Client: The target is the putative Se/S carrier protein-like domain-containing protein from Thermacetogenium phaeum.

Target sequence: MADGGGSFAVTVFTFPSTHYALKAEKICQEAGVKALLIPLPRDIRADCGLALILRPAMRLRAEELLKGQDVRWDGVHQLAGEGRQGRMWKNLLADPGEGE

Starting minibinder: SAWKELVRFVNRVLREFRENWRGYNEDPLGYSEWYLLGLLDILENIPGSQEPPAQAAMREIREAIRIIRAQ

The predicted pose of the binder on its target:
Amino acid sequence: MADGGGSFAVTVFTFPSTHYALKAEKICQEAGVKALLIPLPRDIRADCGLALILRPAMRLRAEELLKGQDVRWDGVHQLAGEGRQGRMWKNLLADPGEGE
Amino acid sequence: SAWKELVRFVNRVLREFRENWRGYNEDPLGYSEWYLLGLLDILENIPGSQEPPAQAAMREIREAIRIIRAQ
């Protein structure tokens, strides 16, 4: 499956600390929102940290969940996973049936 | 604490890496290596990096990276 250009768009949340990132992942997972923690991409910043990625369509739902648990984020970005990374992100984040 | 939570997360990732290798990767060496290197950077630069559990997690990450590179 190479027709998607090997590109898969994600929304990236960044956080003031790894604690908030870890809490954010847990909150999303418990609410059934597919989300993945990744090392902070260098395209966004050169420092170390965890970022949370999810489909752009889930951004507002994720924000509602995080606000409801007093989890703050310090940035929201858009990124495209290319090639094998994009396919991996698609497998982990897409709802069933969306990869068709 | 934050560093203990991070170590717990890293240990989960390492377990998933070992148990679910085929399920996560079309290019396991490429994706898994950069992911593990990123986690290593984070652990090396947090408060608590010198604690024995954090040091053990870092050793396991380095070993996993060495194994991937030897493929």

Consultant: Every structure and outcome here is a computed prediction, not a laboratory measurement.

Client: How does mutating the binder's tyrosine 35 to histidine affect binding?

Consultant: The variant is predicted to bind far more weakly than the start. Tyr35 lies against the target's Leu37, Ile38 and Pro39 and hydrogen-bonds to the Leu37 backbone. Histidine loses Leu37 and picks up target Met88, while binder Tyr31 leaves target Gln85. The smaller, more polar ring probably suits this hydrophobic strand poorly.

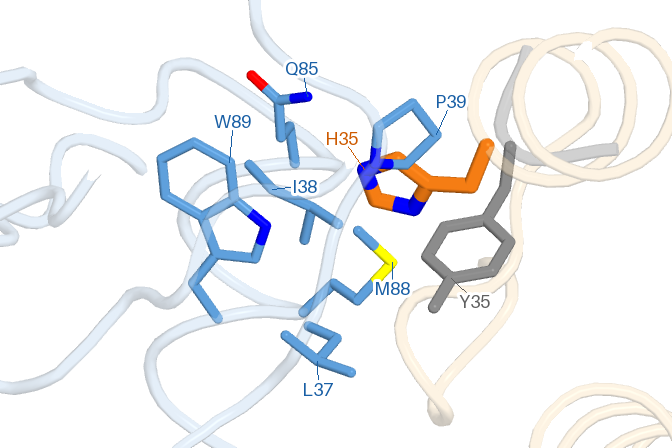
Tyrosine 35 (gray) to histidine (orange), with target residues including Leu37, Ile38 and Pro39 in blue. Dashes in these pictures mark polar contacts in a single prediction; the discussion ignores those that don't recur across predictions.

Client: Is phenylalanine 9 to leucine likely to harm binding?

Consultant: Yes, the predicted harm is large. Phe9, on the binder's first helix, nestles against the target's Leu22, Leu37 and Leu50. With leucine, the binder cannot be placed reliably. This patch may need a broad aromatic ring.

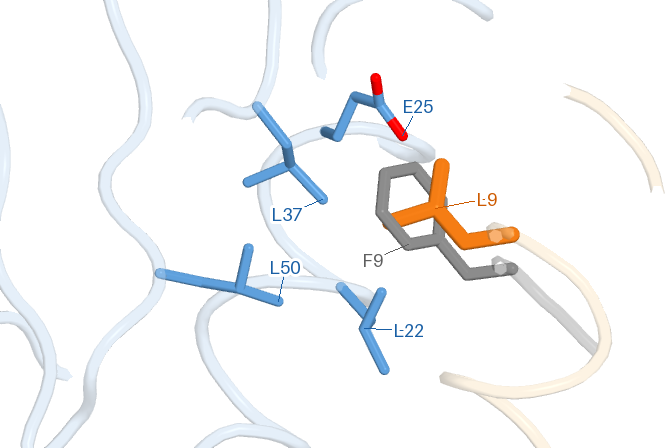
Phenylalanine 9 to leucine, with target Leu22, Glu25, Leu37 and Leu50.

Client: Does the serine 32 to alanine variant hold the target more tightly?

Consultant: In the prediction, yes, and it becomes the working design. Neither residue touches the target consistently, so contacts don't explain the gain. Alanine may stabilize the binder's second helix, where it sits.

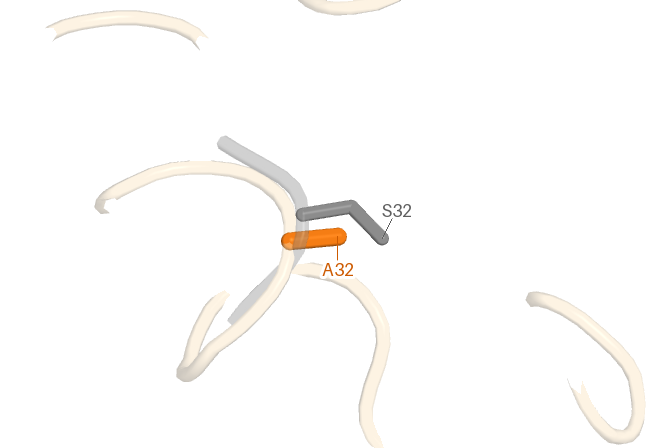
Serine 32 to alanine, with no target residue close enough to show.

Client: How does tyrosine 31 to phenylalanine compare with the working design?

Consultant: It is predicted to bind more weakly. Tyr31, on the second helix, meets the target's Gln85, Met88 and Trp89, hydrogen-bonding to Trp89. Phenylalanine lacks the hydroxyl and rests on target Met88 and Leu92. The lost bond is a plausible cause, though contacts also shift elsewhere, with binder Ile42 and Asn45 leaving target Cys48.

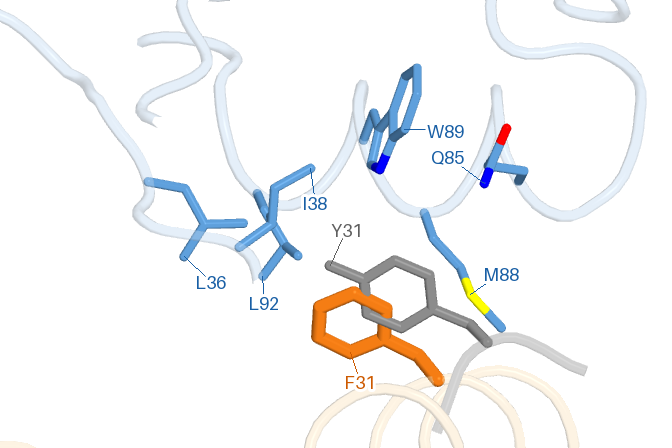
Tyrosine 31 to phenylalanine, with target Gln85, Met88, Trp89 and Leu92.

Client: Is it harmful to combine phenylalanine 9 to glutamate, arginine 12 to leucine and aspartate 41 to asparagine?

Consultant: Yes, severe harm is predicted. Beforehand, Phe9 covers the target's leucine patch, Arg12 forms a salt bridge with target Glu25, and Asp41 grazes target Cys48. Afterwards, no dependable arrangement emerges. Placing a charge among leucines is a likely culprit, but the mutations aren't separated here.

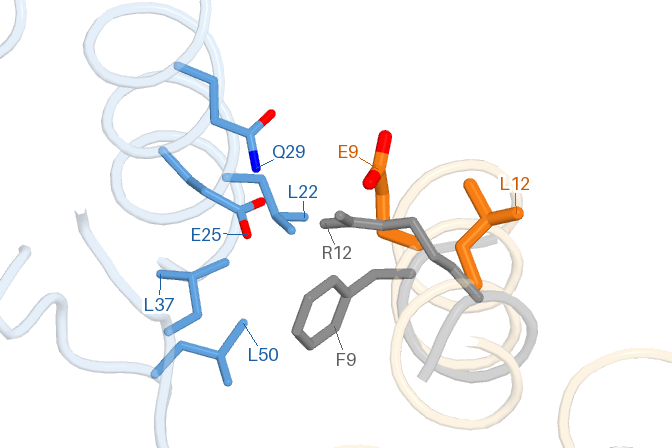
Phenylalanine 9 to glutamate and arginine 12 to leucine, overlaid on the earlier design's pose, with target Leu22, Glu25, Leu37 and Leu50.

Client: Does the grip tighten with alanine 2 to serine, arginine 18 to glutamine and glutamate 26 to serine?

Consultant: Yes, the modelled grip tightens, and all three join the working design. None of the old residues has a lasting target contact. Now Ser2 brushes target His19 and Ser26 brushes target Arg84, while Gln18 stays clear. Such light touches explain little, and no single mutation can take the credit.

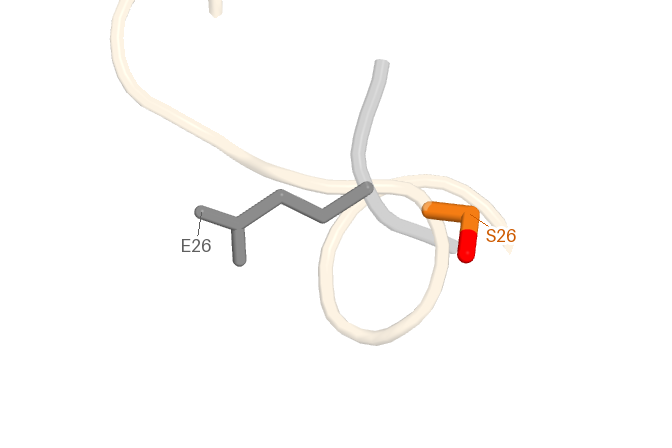
Glutamate 26 to serine, with no target residue near enough to draw.

Client: How does binding change with phenylalanine 9 to isoleucine, tyrosine 35 to methionine and isoleucine 42 to proline?

Consultant: It is predicted to be far weaker. Phe9 and Tyr35 normally cover the target's leucine patch and hydrophobic strand, and Ile42 meets target Cys48, Gly49 and Leu50. The variant's placement is too uncertain to assign contacts. Losing the Phe9 ring could be responsible, as could proline disrupting the second helix.

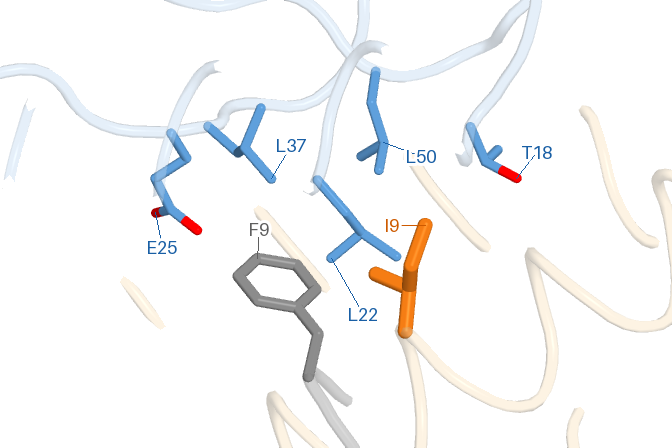
Phenylalanine 9 to isoleucine, with target Leu22, Leu37 and Leu50.

Client: Is proline 28 to glutamate likely to be harmful?

Consultant: No, it is predicted to help, and the working design adopts it. Both residues lean on target Met88, so the contacts offer no clear reason. Glutamate may suit the start of the second helix, or complement nearby target arginines.

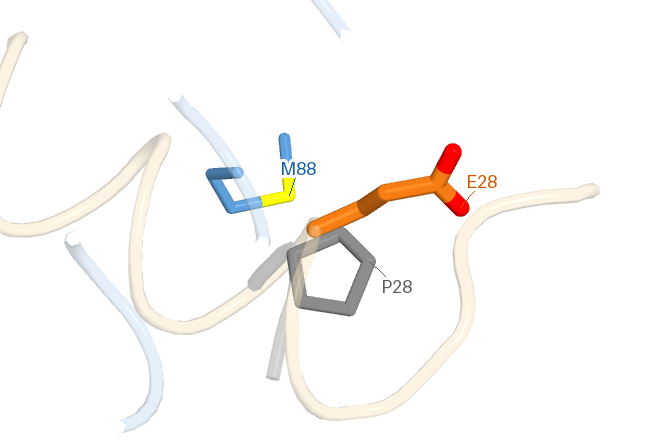
Proline 28 to glutamate, beside target Met88.

Client: Does the leucine 6 to aspartate variant hold on more tightly?

Consultant: Seemingly not; its predicted grip stays similar, so leucine remains. Leu6, on the first helix, only skims the target's Thr18, Leu22 and Leu50. Aspartate hydrogen-bonds to Thr18, which may just repay the cost of partly burying a charge.

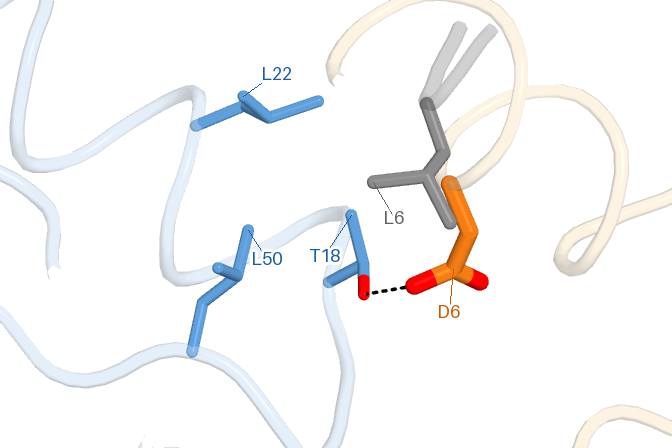
Leucine 6 to aspartate, with target Thr18, Leu22 and Leu50.

Client: How does the asparagine 45 to glutamine variant bind?

Consultant: It is expected to bind much as the working design does, and isn't kept. Either amide reaches from the second helix to target Cys48, so extra length apparently adds nothing.

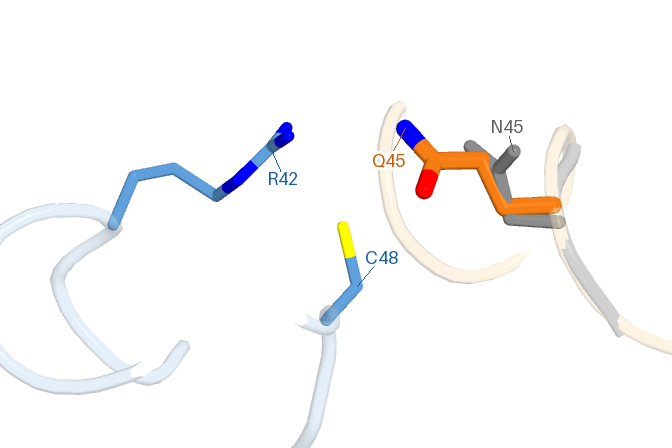
Asparagine 45 to glutamine, with target Arg42 and Cys48.

Client: Would mutating the binder's leucine 37 to glutamate, glutamine 50 to glutamate and alanine 54 to valine hurt?

Consultant: No, the set is predicted to be neutral and is left out. These positions, in the second helix, a loop and the third helix, make no sustained target contact before or after. Binder Asp27 gains a salt bridge with target Arg84, without evident benefit.

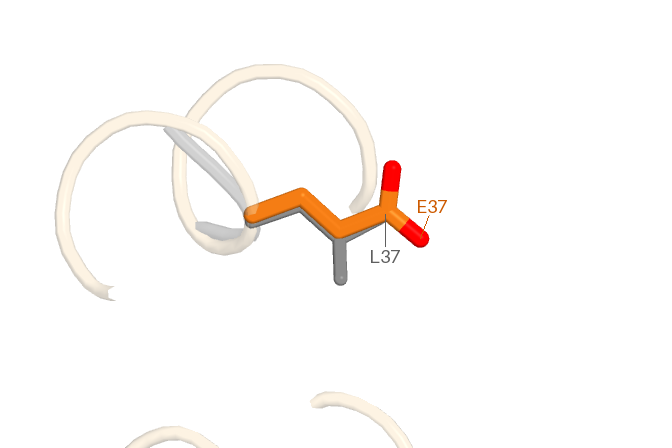
Binder leucine 37 to glutamate, with no target residue within drawing range.

Client: Do leucine 39 to isoleucine, aspartate 41 to asparagine and asparagine 45 to lysine strengthen the hold?

Consultant: Seemingly not; the computed hold is similar, and the working design stands. Binder Ile39 sits more snugly on target Pro39 than leucine does, and Lys45 still meets target Cys48. Asn41 gives up the salt bridge that Asp41 now makes with target Arg42. These effects may be small or may cancel.

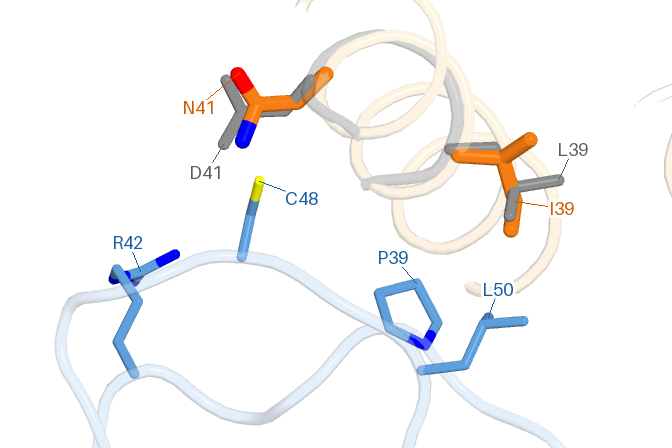
Leucine 39 to isoleucine and aspartate 41 to asparagine, with target Pro39, Arg42, Cys48 and Leu50.

Client: How does arginine 12 to histidine compare?

Consultant: Predicted binding is about the same, and arginine stays. Histidine loses the salt bridge from the first helix to target Glu25 and finds no replacement. That pairing probably contributes little, as is common where water competes for the charges.

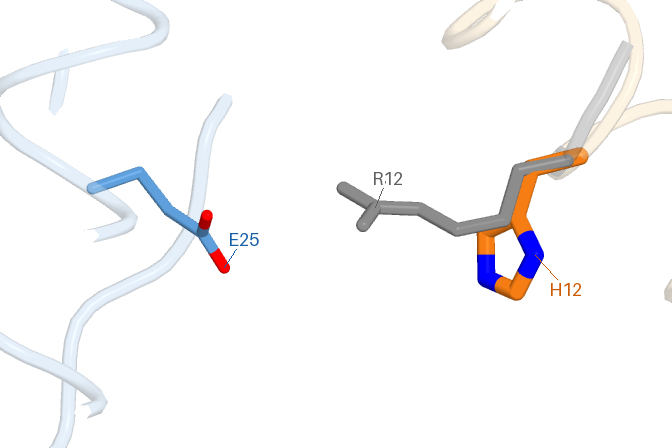
Arginine 12 to histidine, near target Glu25.

Client: Is tyrosine 35 to methionine harmful on its own?

Consultant: No, it is modelled as neutral, though not adopted. Methionine loses target Leu37, including the backbone hydrogen bond, but still covers target Ile38 and Pro39. Histidine also loses that bond and fares far worse, which suggests that hydrophobic packing matters more here.

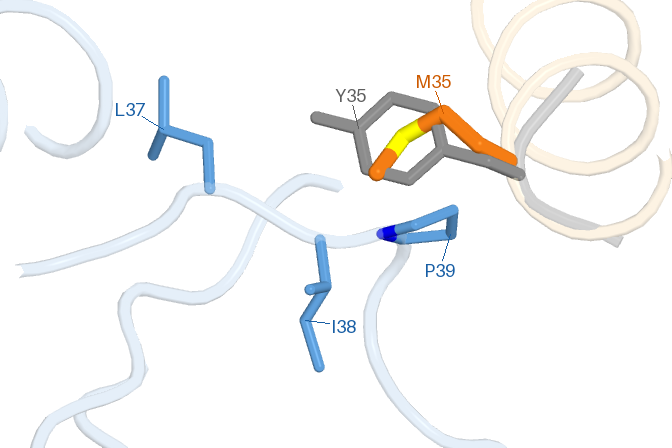
Tyrosine 35 to methionine, with target Leu37, Ile38 and Pro39.

Client: Does phenylalanine 9 to tryptophan give a tighter grip?

Consultant: Apparently not; the predicted grip is similar, so phenylalanine remains. Tryptophan covers the same target leucines, and binder Leu6 settles against target Thr18. Given the result with leucine at position 9, this supports a preference for a large aromatic side chain.

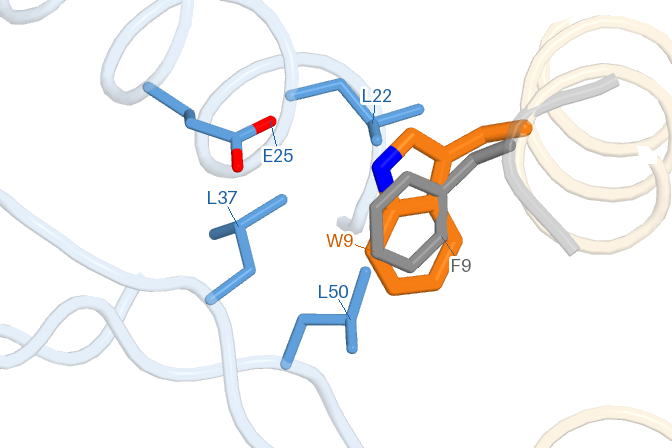
Phenylalanine 9 to tryptophan, with target Leu22, Leu37 and Leu50.

Client: How does a variant with serine 1 to arginine, tyrosine 31 to tryptophan and tyrosine 35 to glutamine bind?

Consultant: Far more weakly, by prediction. Position 1 stays off the interface. Trp31 spreads onto target Leu36, Ile38 and Gln85 but lacks the hydrogen bond to target Trp89. Gln35 only grazes target Leu37 and Pro39, giving up tyrosine's close fit. Either loss could contribute.

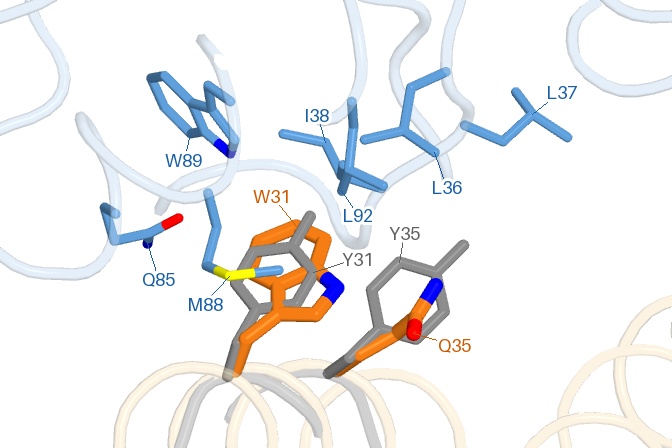
Tyrosine 31 to tryptophan and tyrosine 35 to glutamine, with target Leu37, Ile38, Met88 and Trp89.

Client: Is glutamate 5 to alanine likely to do harm?

Consultant: No, it is expected to be neutral, and glutamate stays. Glu5, on the first helix, hydrogen-bonds to target His19, whereas alanine just brushes target Leu22. The bond appears dispensable.

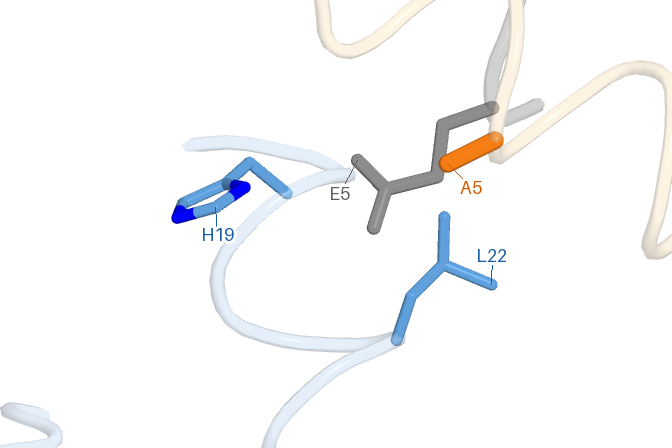
Glutamate 5 to alanine, with target His19 and Leu22.

Client: Does aspartate 41 to asparagine alone tighten the hold?

Consultant: Seemingly not; the modelled hold is similar, and aspartate remains. Removing this second-helix charge trades the salt bridge with target Arg42 for faint contact with Arg42 and Cys48, so that bridge probably adds little.

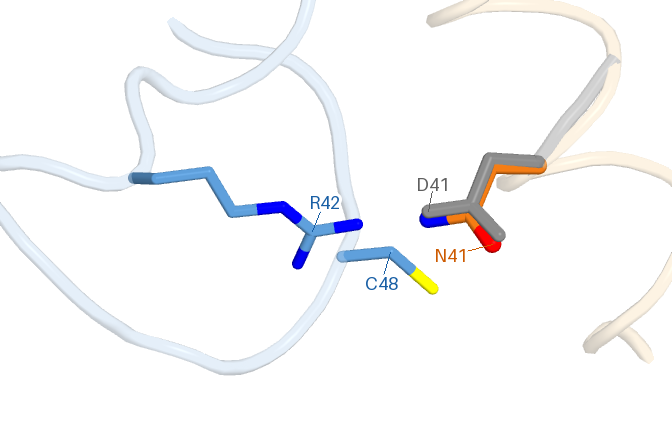
Aspartate 41 to asparagine, with target Arg42 and Cys48.

Client: How does asparagine 45 to isoleucine compare?

Consultant: It is predicted to bind about as well, leaving the working design unchanged. Isoleucine rests on target Cys48 as asparagine does, and binder Asp27 gains a salt bridge with target Arg84. Position 45 seems indifferent to polarity.

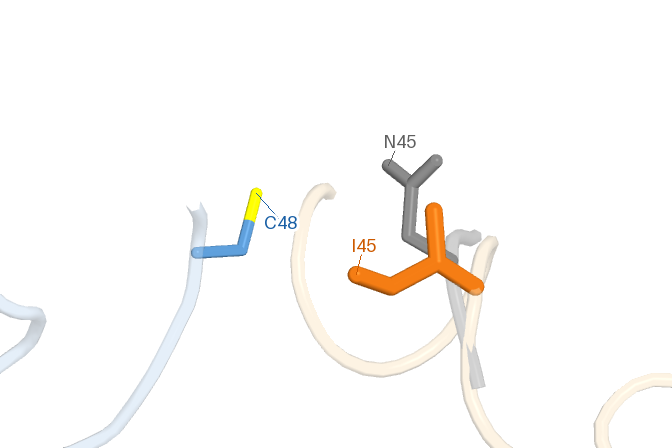
Asparagine 45 to isoleucine, beside target Cys48.

Client: Which design is best overall?

Consultant: It carries alanine 2 to serine, arginine 18 to glutamine, glutamate 26 to serine, proline 28 to glutamate and serine 32 to alanine. It is predicted to bind far better than the start, with a confidently modelled interface.

Final sequence: SSWKELVRFVNRVLREFQENWRGYNSDELGYAEWYLLGLLDILENIPGSQEPPAQAAMREIREAIRIIRAQ

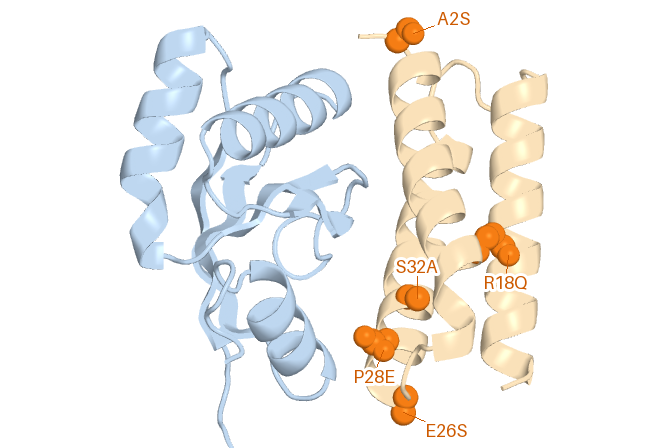
The whole final complex, with the target pale blue, the binder pale orange and side chains that differ from the start as orange spheres.

Client: What does this target want from a binder?

Consultant: The predictions favor a large aromatic at binder position 9, against target Leu22, Leu37 and Leu50; tyrosine at 31, hydrogen-bonded to target Trp89; and tyrosine or methionine at 35, over target Ile38 and Pro39. Binder Trp34 and Ile42 extend this hydrophobic face, though neither is mutated alone.

Binder positions 5, 6, 12, 41 and 45 tolerate the single substitutions tried, even when a hydrogen bond or salt bridge disappears. The gains come at or beyond the interface's edge, including alanine at 32 and glutamate at 28. The predictions argue against losing the ring at 9, removing the hydroxyl at 31 or putting a smaller polar residue at 35 and, less certainly, against proline at 42.